# Mutating an antibody Fv against a T9SS type A sorting domain-containing protein

Target, a T9SS type A sorting domain-containing protein from the FCB group (possibly one domain of it): MESYAGLTENDLSKITTVPNPFVVSSRFEVGAYGLEKTIQFHFLPPKCTIRIFNISGDLIQTIEHTNETSIDTWNLQSYNGQEVAFGVYFYHVDAQGIGEHIGKMAIIK

Starting Fv: VH: QVQLKQSDAELVKPGASVKISCKASGYTSDSYLDHWVKQKPEQGLDWIGYIVPAVDLTKYNEKFKDKVTLTADKSSSTASMHLNSLTSEDSAVYFCKRKHKGIDYWGQGTTLTVSS VL: DILMTQSHKFMSTSVGDRVSITCKASQDVRKFLAWYQQKPGRSPKVLIYSASNRSTGVPDRFTGSGSGTDFTLTISNVQSEDLTDYFCQQDVNEPLTFGVGTKLELK

The site lies mostly on target strands and neighboring loops. It includes the hydrophobic Phe53, Phe90 and Ile102, the acidic Asp58, Asp94 and Glu100, and the basic Arg51. Binder residues carry H: for the heavy chain or L: for the light chain, and target residues have no prefix. Numbering is sequential along each chain rather than following an antibody scheme.

All structures and outcomes here are a model's predictions, plausible but unverified by experiment. Each step mutates the incumbent, the best design so far, and is compared with it.

## Step 1: H:Tyr32 to Asp

H:Tyr32, in CDR-H1, only grazes Ile102. With Asp here, the design underperforms badly in silico, and the starting Fv remains the incumbent. The model cannot place the variant reliably, so no contacts explain the loss. An acid near Glu100 may be costly in this background.

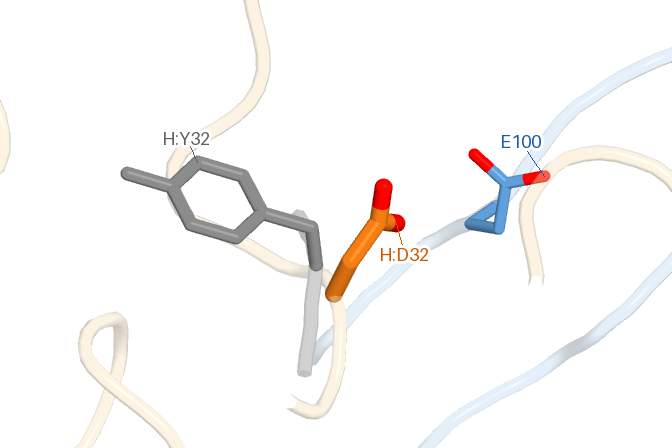
H:Tyr32 to Asp near Glu100, with the variant laid onto the earlier design's pose, the old side chain gray, the new one orange and target residues blue. Each close-up shows one of several predicted models, with close polar atoms joined by dashes; the text follows the consensus of the predictions, so the two can differ.

## Step 2: H:Ser31 to Lys

H:Ser31, in CDR-H1, rests against Glu100, His101 and Ile102. The mutation is predicted to boost binding and enters the incumbent.

Lys keeps those contacts and adds a hydrogen bond from its backbone to His92, although H:Lys99 loses its salt bridge with Asp94. A long, positive side chain plausibly suits the surface around Glu100, even without forming a salt bridge.

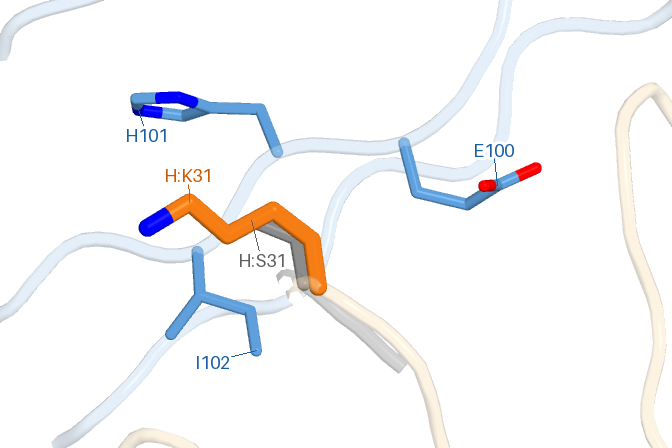
H:Ser31 to Lys, with Glu100, His101 and Ile102.

## Step 3: L:Asn93 to Tyr

L:Asn93, in CDR-L3, lies against Tyr79. By the model, the Tyr variant is less likely to bind, so Asn stays.

The new ring still meets Tyr79 but finds no other partner. Elsewhere, the H:Lys99 salt bridge with Asp94 returns, while H:Ser29 loses its hydrogen bond to Glu9. The extra bulk may shift the Fv slightly, but the contacts give no clear cause.

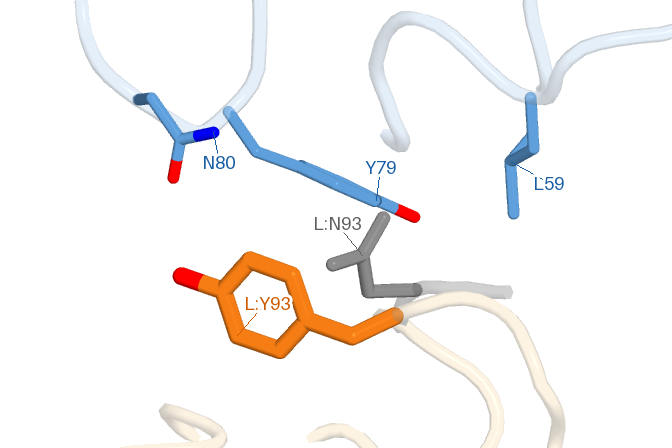
L:Asn93 to Tyr, with Leu59, Tyr79 and Asn80.

## Step 4: L:Glu94 to Phe

L:Glu94, in CDR-L3, contacts Asp58 and Leu59 and hydrogen-bonds to the Leu59 backbone, with its charge close to that of Asp58. The Phe variant outperforms the incumbent in silico and replaces it.

Phe gives up the hydrogen bond but touches Phe53 as well as Asp58 and Leu59. H:Leu33 now meets His92, and H:Tyr50 settles against Gly57. Relief of the repulsion between neighboring acids is a likely reason for the gain.

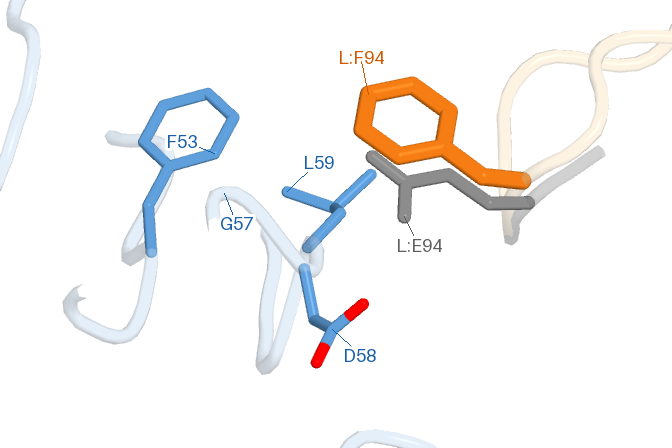
L:Glu94 to Phe, with Phe53, Gly57, Asp58 and Leu59.

## Step 5: H:Tyr32 to Asp, H:Val52 to Ile, H:Val55 to Ile

H:Tyr32 now has no stable target contact. In CDR-H2, H:Val52 brushes Ile102 and H:Val55 leans on Phe90. Together, the mutations are predicted to stabilize the complex, and all three are carried forward.

H:Ile55 spans Phe90 and Ile102, H:Ile52 lightly touches Phe53 and Ile102, and H:Asp32 sits near the like-charged Glu100. H:Lys101 gains contact with Gly99, while H:Ser29 loses its bond to Glu9 and H:His100 no longer rests against Glu100. The larger aliphatic side chains may fill the hydrophobic patch better, but no single mutation can be credited. Asp32, so costly in step 1, is tolerated in this setting.

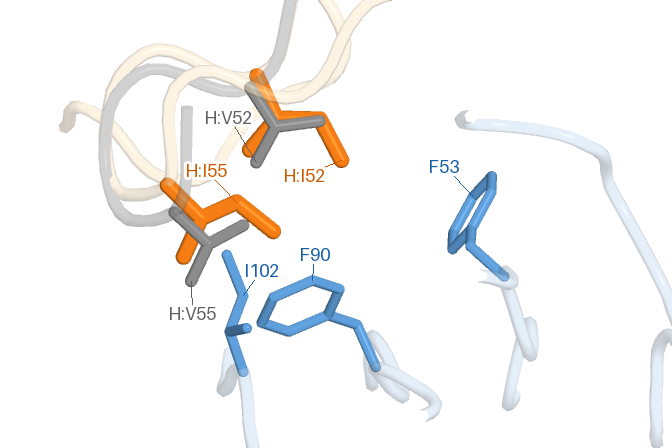
H:Val55 to Ile and H:Val52 to Ile, with Phe53, Phe90 and Ile102.

## Step 6: H:Lys31 to Arg, H:Asp32 to Lys, L:Asn93 to Thr

H:Lys31 contacts Glu100 and Ile102 and bonds to His92 through its backbone. H:Asp32 is near Glu100, and L:Asn93 now hydrogen-bonds to Tyr79 as well as touching it. This combination is predicted to diminish binding and is dropped.

Arg adds a salt bridge with Glu9, a hydrogen bond to the Glu100 backbone and contact with His101, while H:Lys32 finds no lasting partner. Thr touches Tyr79 without the hydrogen bond. H:Leu33 leaves His92, and H:Ile52 gains contact with Phe53. The losses may outweigh the new bonds, though the responsible mutation is unknown.

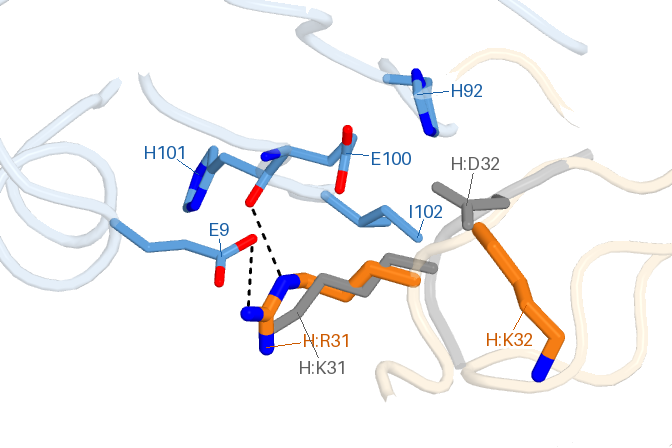
H:Lys31 to Arg and H:Asp32 to Lys, with Glu9, His92, Glu100, His101 and Ile102.

## Step 7: L:Thr56 to Phe

L:Thr56, in CDR-L2, skims Met1. Predicted binding is essentially unchanged, and the incumbent stands. Phe also makes only glancing contact with Met1, so the ring probably has too little surface to bury.

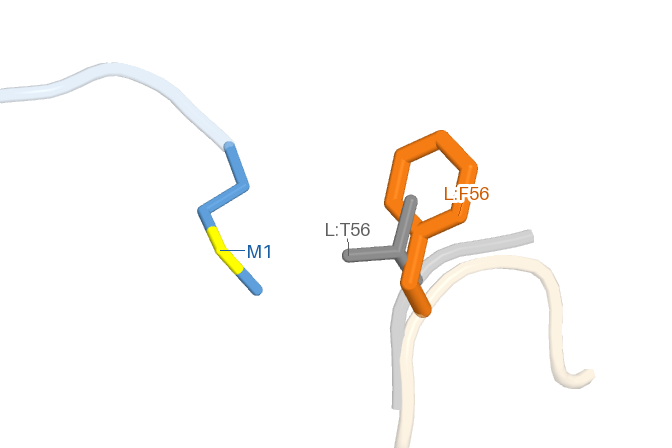
L:Thr56 to Phe, with Met1.

## Step 8: H:Tyr50 to Thr, L:Asn93 to Arg, L:Phe94 to Met

H:Tyr50, in CDR-H2, lies against Phe53 and Gly57 and hydrogen-bonds to the Gly57 backbone. L:Asn93 bonds to Tyr79, and L:Phe94 contacts Phe53 and Leu59. In silico the variant performs about as well as the incumbent, which is retained.

Thr makes no persistent contact. Arg lies along Tyr79 and hydrogen-bonds to Asn80, Met meets Asp58 and Leu59, and H:Ile52 closes on Phe53. Either gains offset losses, or the Tyr50 contacts matter less than they appear to.

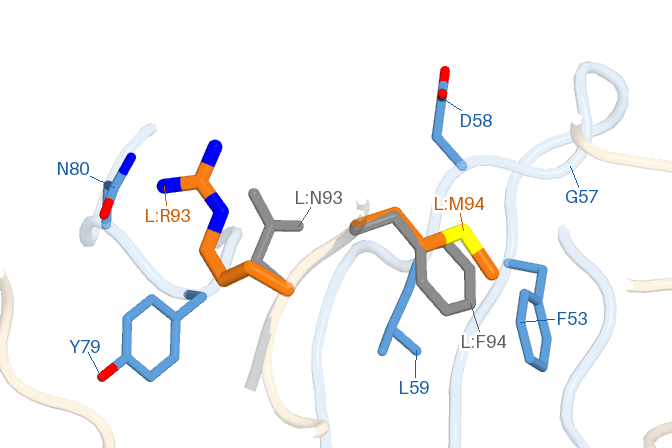
L:Phe94 to Met and L:Asn93 to Arg, with Phe53, Gly57, Asp58, Leu59, Tyr79 and Asn80.

## Step 9: L:Phe94 to Glu

L:Phe94 sits against Phe53 and Leu59. Restoring Glu is predicted to destabilize the complex severely, so Phe remains.

Glu recovers its hydrogen bond to the Leu59 backbone but again brings negative charge beside Asp58, and H:Tyr50 no longer rests on Gly57. As in step 4, the bond apparently cannot pay for the repulsion.

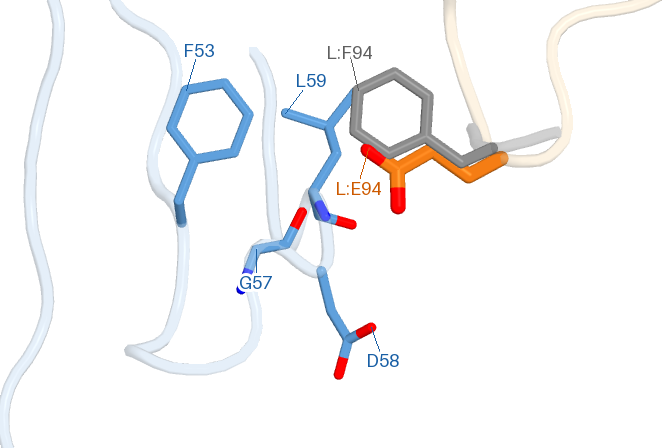
L:Phe94 to Glu, with Phe53, Gly57, Asp58 and Leu59.

## Step 10: H:Thr58 to Ser

H:Thr58, in CDR-H2, has marginal contact with Ser56 and Gly57. The model finds Ser about equally likely to bind, and Thr is kept. The same faint contacts persist, suggesting that the methyl group contributes little.

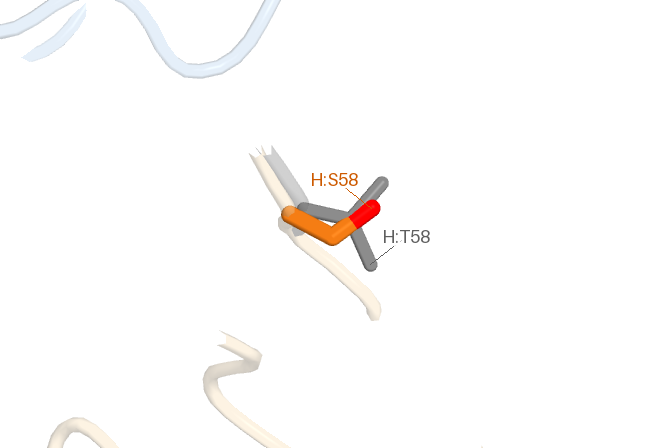
H:Thr58 to Ser, with no target residue close enough to be drawn.

## Step 11: L:Phe94 to Val

The starting point is again the Phe ring against Phe53 and Leu59. Val leaves the predicted stability about level and is not adopted.

It scarcely reaches Asp58 and Leu59. H:Ile52 gains contact with Phe53, while H:Tyr50 stops resting on Gly57. Since a small neutral residue does about as well as the ring, the benefit in step 4 probably comes mainly from removing the acid.

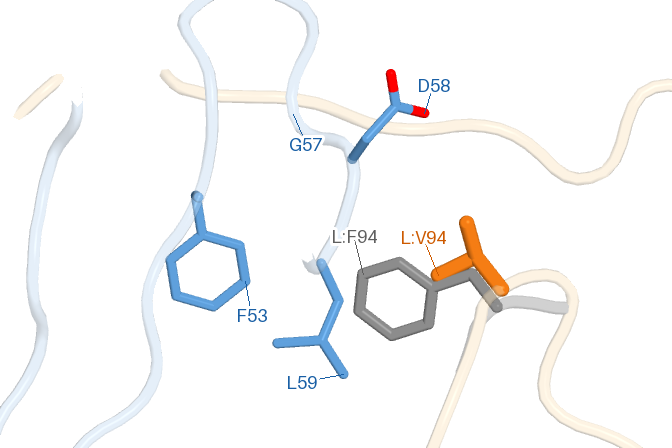
L:Phe94 to Val, with Phe53, Gly57, Asp58 and Leu59.

## Step 12: L:Thr56 to Lys

L:Thr56 still just reaches Met1. Lys neither boosts nor diminishes predicted binding appreciably, so the incumbent holds. It has no steady partner, and a salt bridge appearing between H:Lys31 and Glu9 brings no evident gain. This position seems peripheral.

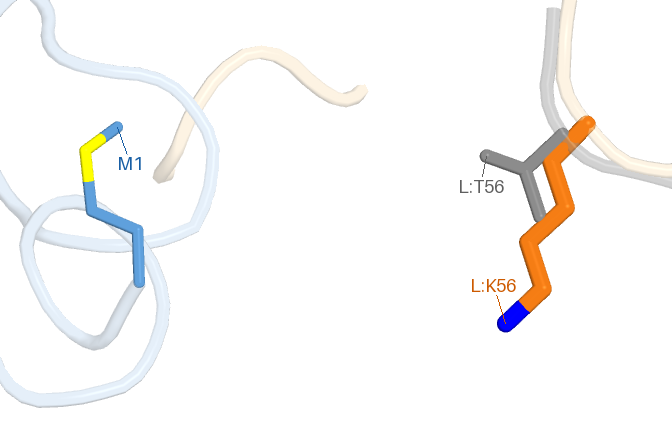
L:Thr56 to Lys, with Met1.

## Step 13: H:Ala54 to Trp, H:Gly102 to Lys, L:Asn93 to Tyr

H:Ala54, in CDR-H2, grazes Ile102. H:Gly102, in CDR-H3, bonds to Asp94 through its backbone, and L:Asn93 bonds to Tyr79. The variant is far less likely to bind, by the model, and is discarded.

No trustworthy binding geometry emerges. Every mutation adds bulk, so crowding is plausible, and replacing glycine may distort CDR-H3. Tyr93 was already unfavorable alone, but the contributions cannot be separated.

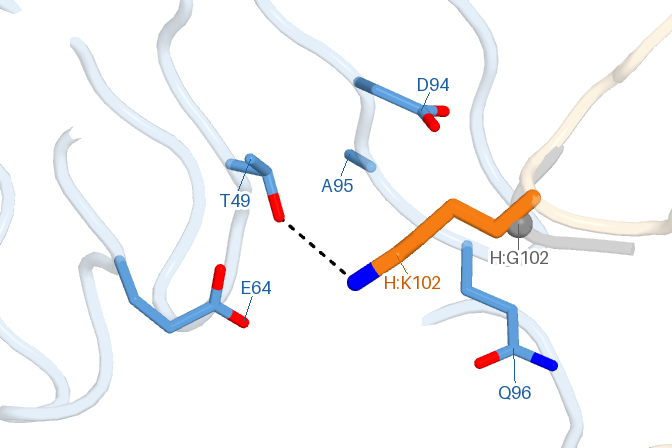
H:Gly102 to Lys, with Thr49, Glu64, Asp94, Ala95 and Gln96.

## Step 14: H:Ile55 to Phe, L:Arg30 to Asn, L:Thr56 to Leu

H:Ile55 contacts Phe90 and Ile102. L:Arg30, in CDR-L1, hydrogen-bonds to Gln61 and the Thr62 backbone, and L:Thr56 brushes Met1. These mutations are predicted to diminish binding sharply, and none is kept.

The model settles on no dependable arrangement. Phe may overfill the hydrophobic patch, or Asn may be too short to make the Arg bonds. Position 56 is a less likely cause, given its tolerance of Phe and Lys.

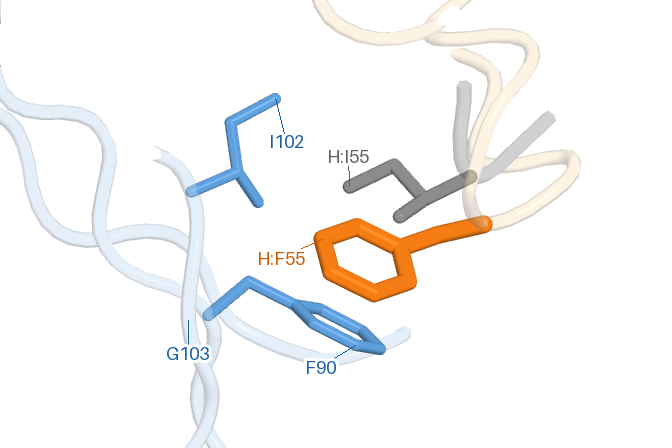
H:Ile55 to Phe, with Phe90, Ile102 and Gly103.

## Step 15: H:Asp32 to Ile

H:Asp32 lies near the negative charge of Glu100. The Ile variant roughly matches the incumbent in silico, and Asp stays.

Ile rests against Glu100 and H:Ser29 gains a hydrogen bond to it, while H:Lys101 loses contact with Gly99. Asp therefore seems neither needed nor very costly here, which points toward the CDR-H2 pair as the source of the gain in step 5.

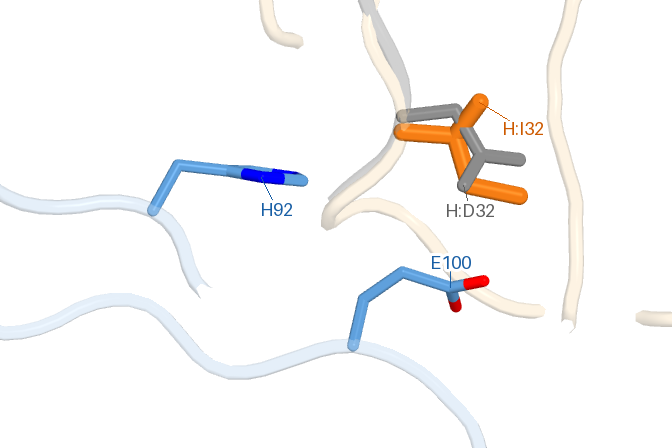
H:Asp32 to Ile, with His92 and Glu100.

## The best design and what the target wants

The best design is the incumbent from step 5: VH: QVQLKQSDAELVKPGASVKISCKASGYTSDKDLDHWVKQKPEQGLDWIGYIIPAIDLTKYNEKFKDKVTLTADKSSSTASMHLNSLTSEDSAVYFCKRKHKGIDYWGQGTTLTVSS VL: DILMTQSHKFMSTSVGDRVSITCKASQDVRKFLAWYQQKPGRSPKVLIYSASNRSTGVPDRFTGSGSGTDFTLTISNVQSEDLTDYFCQQDVNFPLTFGVGTKLELK

It carries H:Ser31 to Lys, H:Tyr32 to Asp, H:Val52 to Ile, H:Val55 to Ile and L:Glu94 to Phe. It far outperforms the starting Fv in silico, and its interface is predicted with confidence.

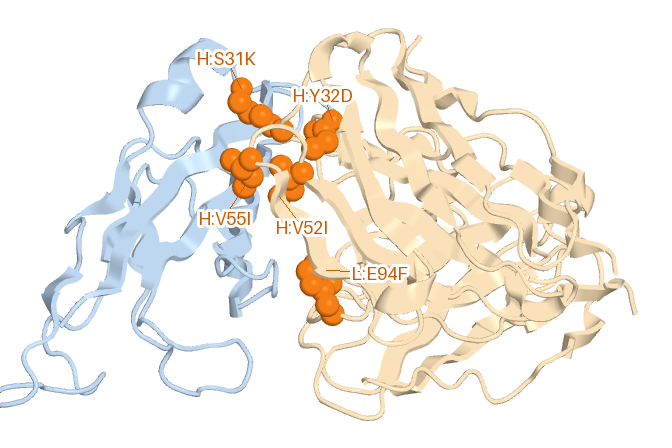
The whole final complex, with the target pale blue, the binder pale orange and side chains that differ from the start as orange spheres.

The predictions favor hydrophobic cover over Phe53, Phe90 and Ile102, supplied by H:Leu33, H:Tyr50, H:Ile55 and H:Leu57. Ile at H:52 and H:55 is favored, though only tested together. Lys is preferred to Ser at H:31, beside Glu100. L:94 needs an uncharged side chain, with Phe and Val performing similarly.

Polar contacts surround this patch. H:Lys59 pairs with Asp58 and L:Asp91 with Arg51, while CDR-H3 hydrogen-bonds to Asp94, Gly97 and Glu100. L:Arg30 bonds to Gln61 and Thr62, and L:Asn93 to Tyr79. Most of these were never tested singly. L:56 and H:58 appear to offer little.

The predictions argue most clearly against Glu at L:94, beside Asp58, and also against Tyr at L:93. Asp at H:32 depends on its background. Added bulk at H:54, H:55 or H:102 and shortening of L:Arg30 are suspect, but appear only in unfavorable combinations.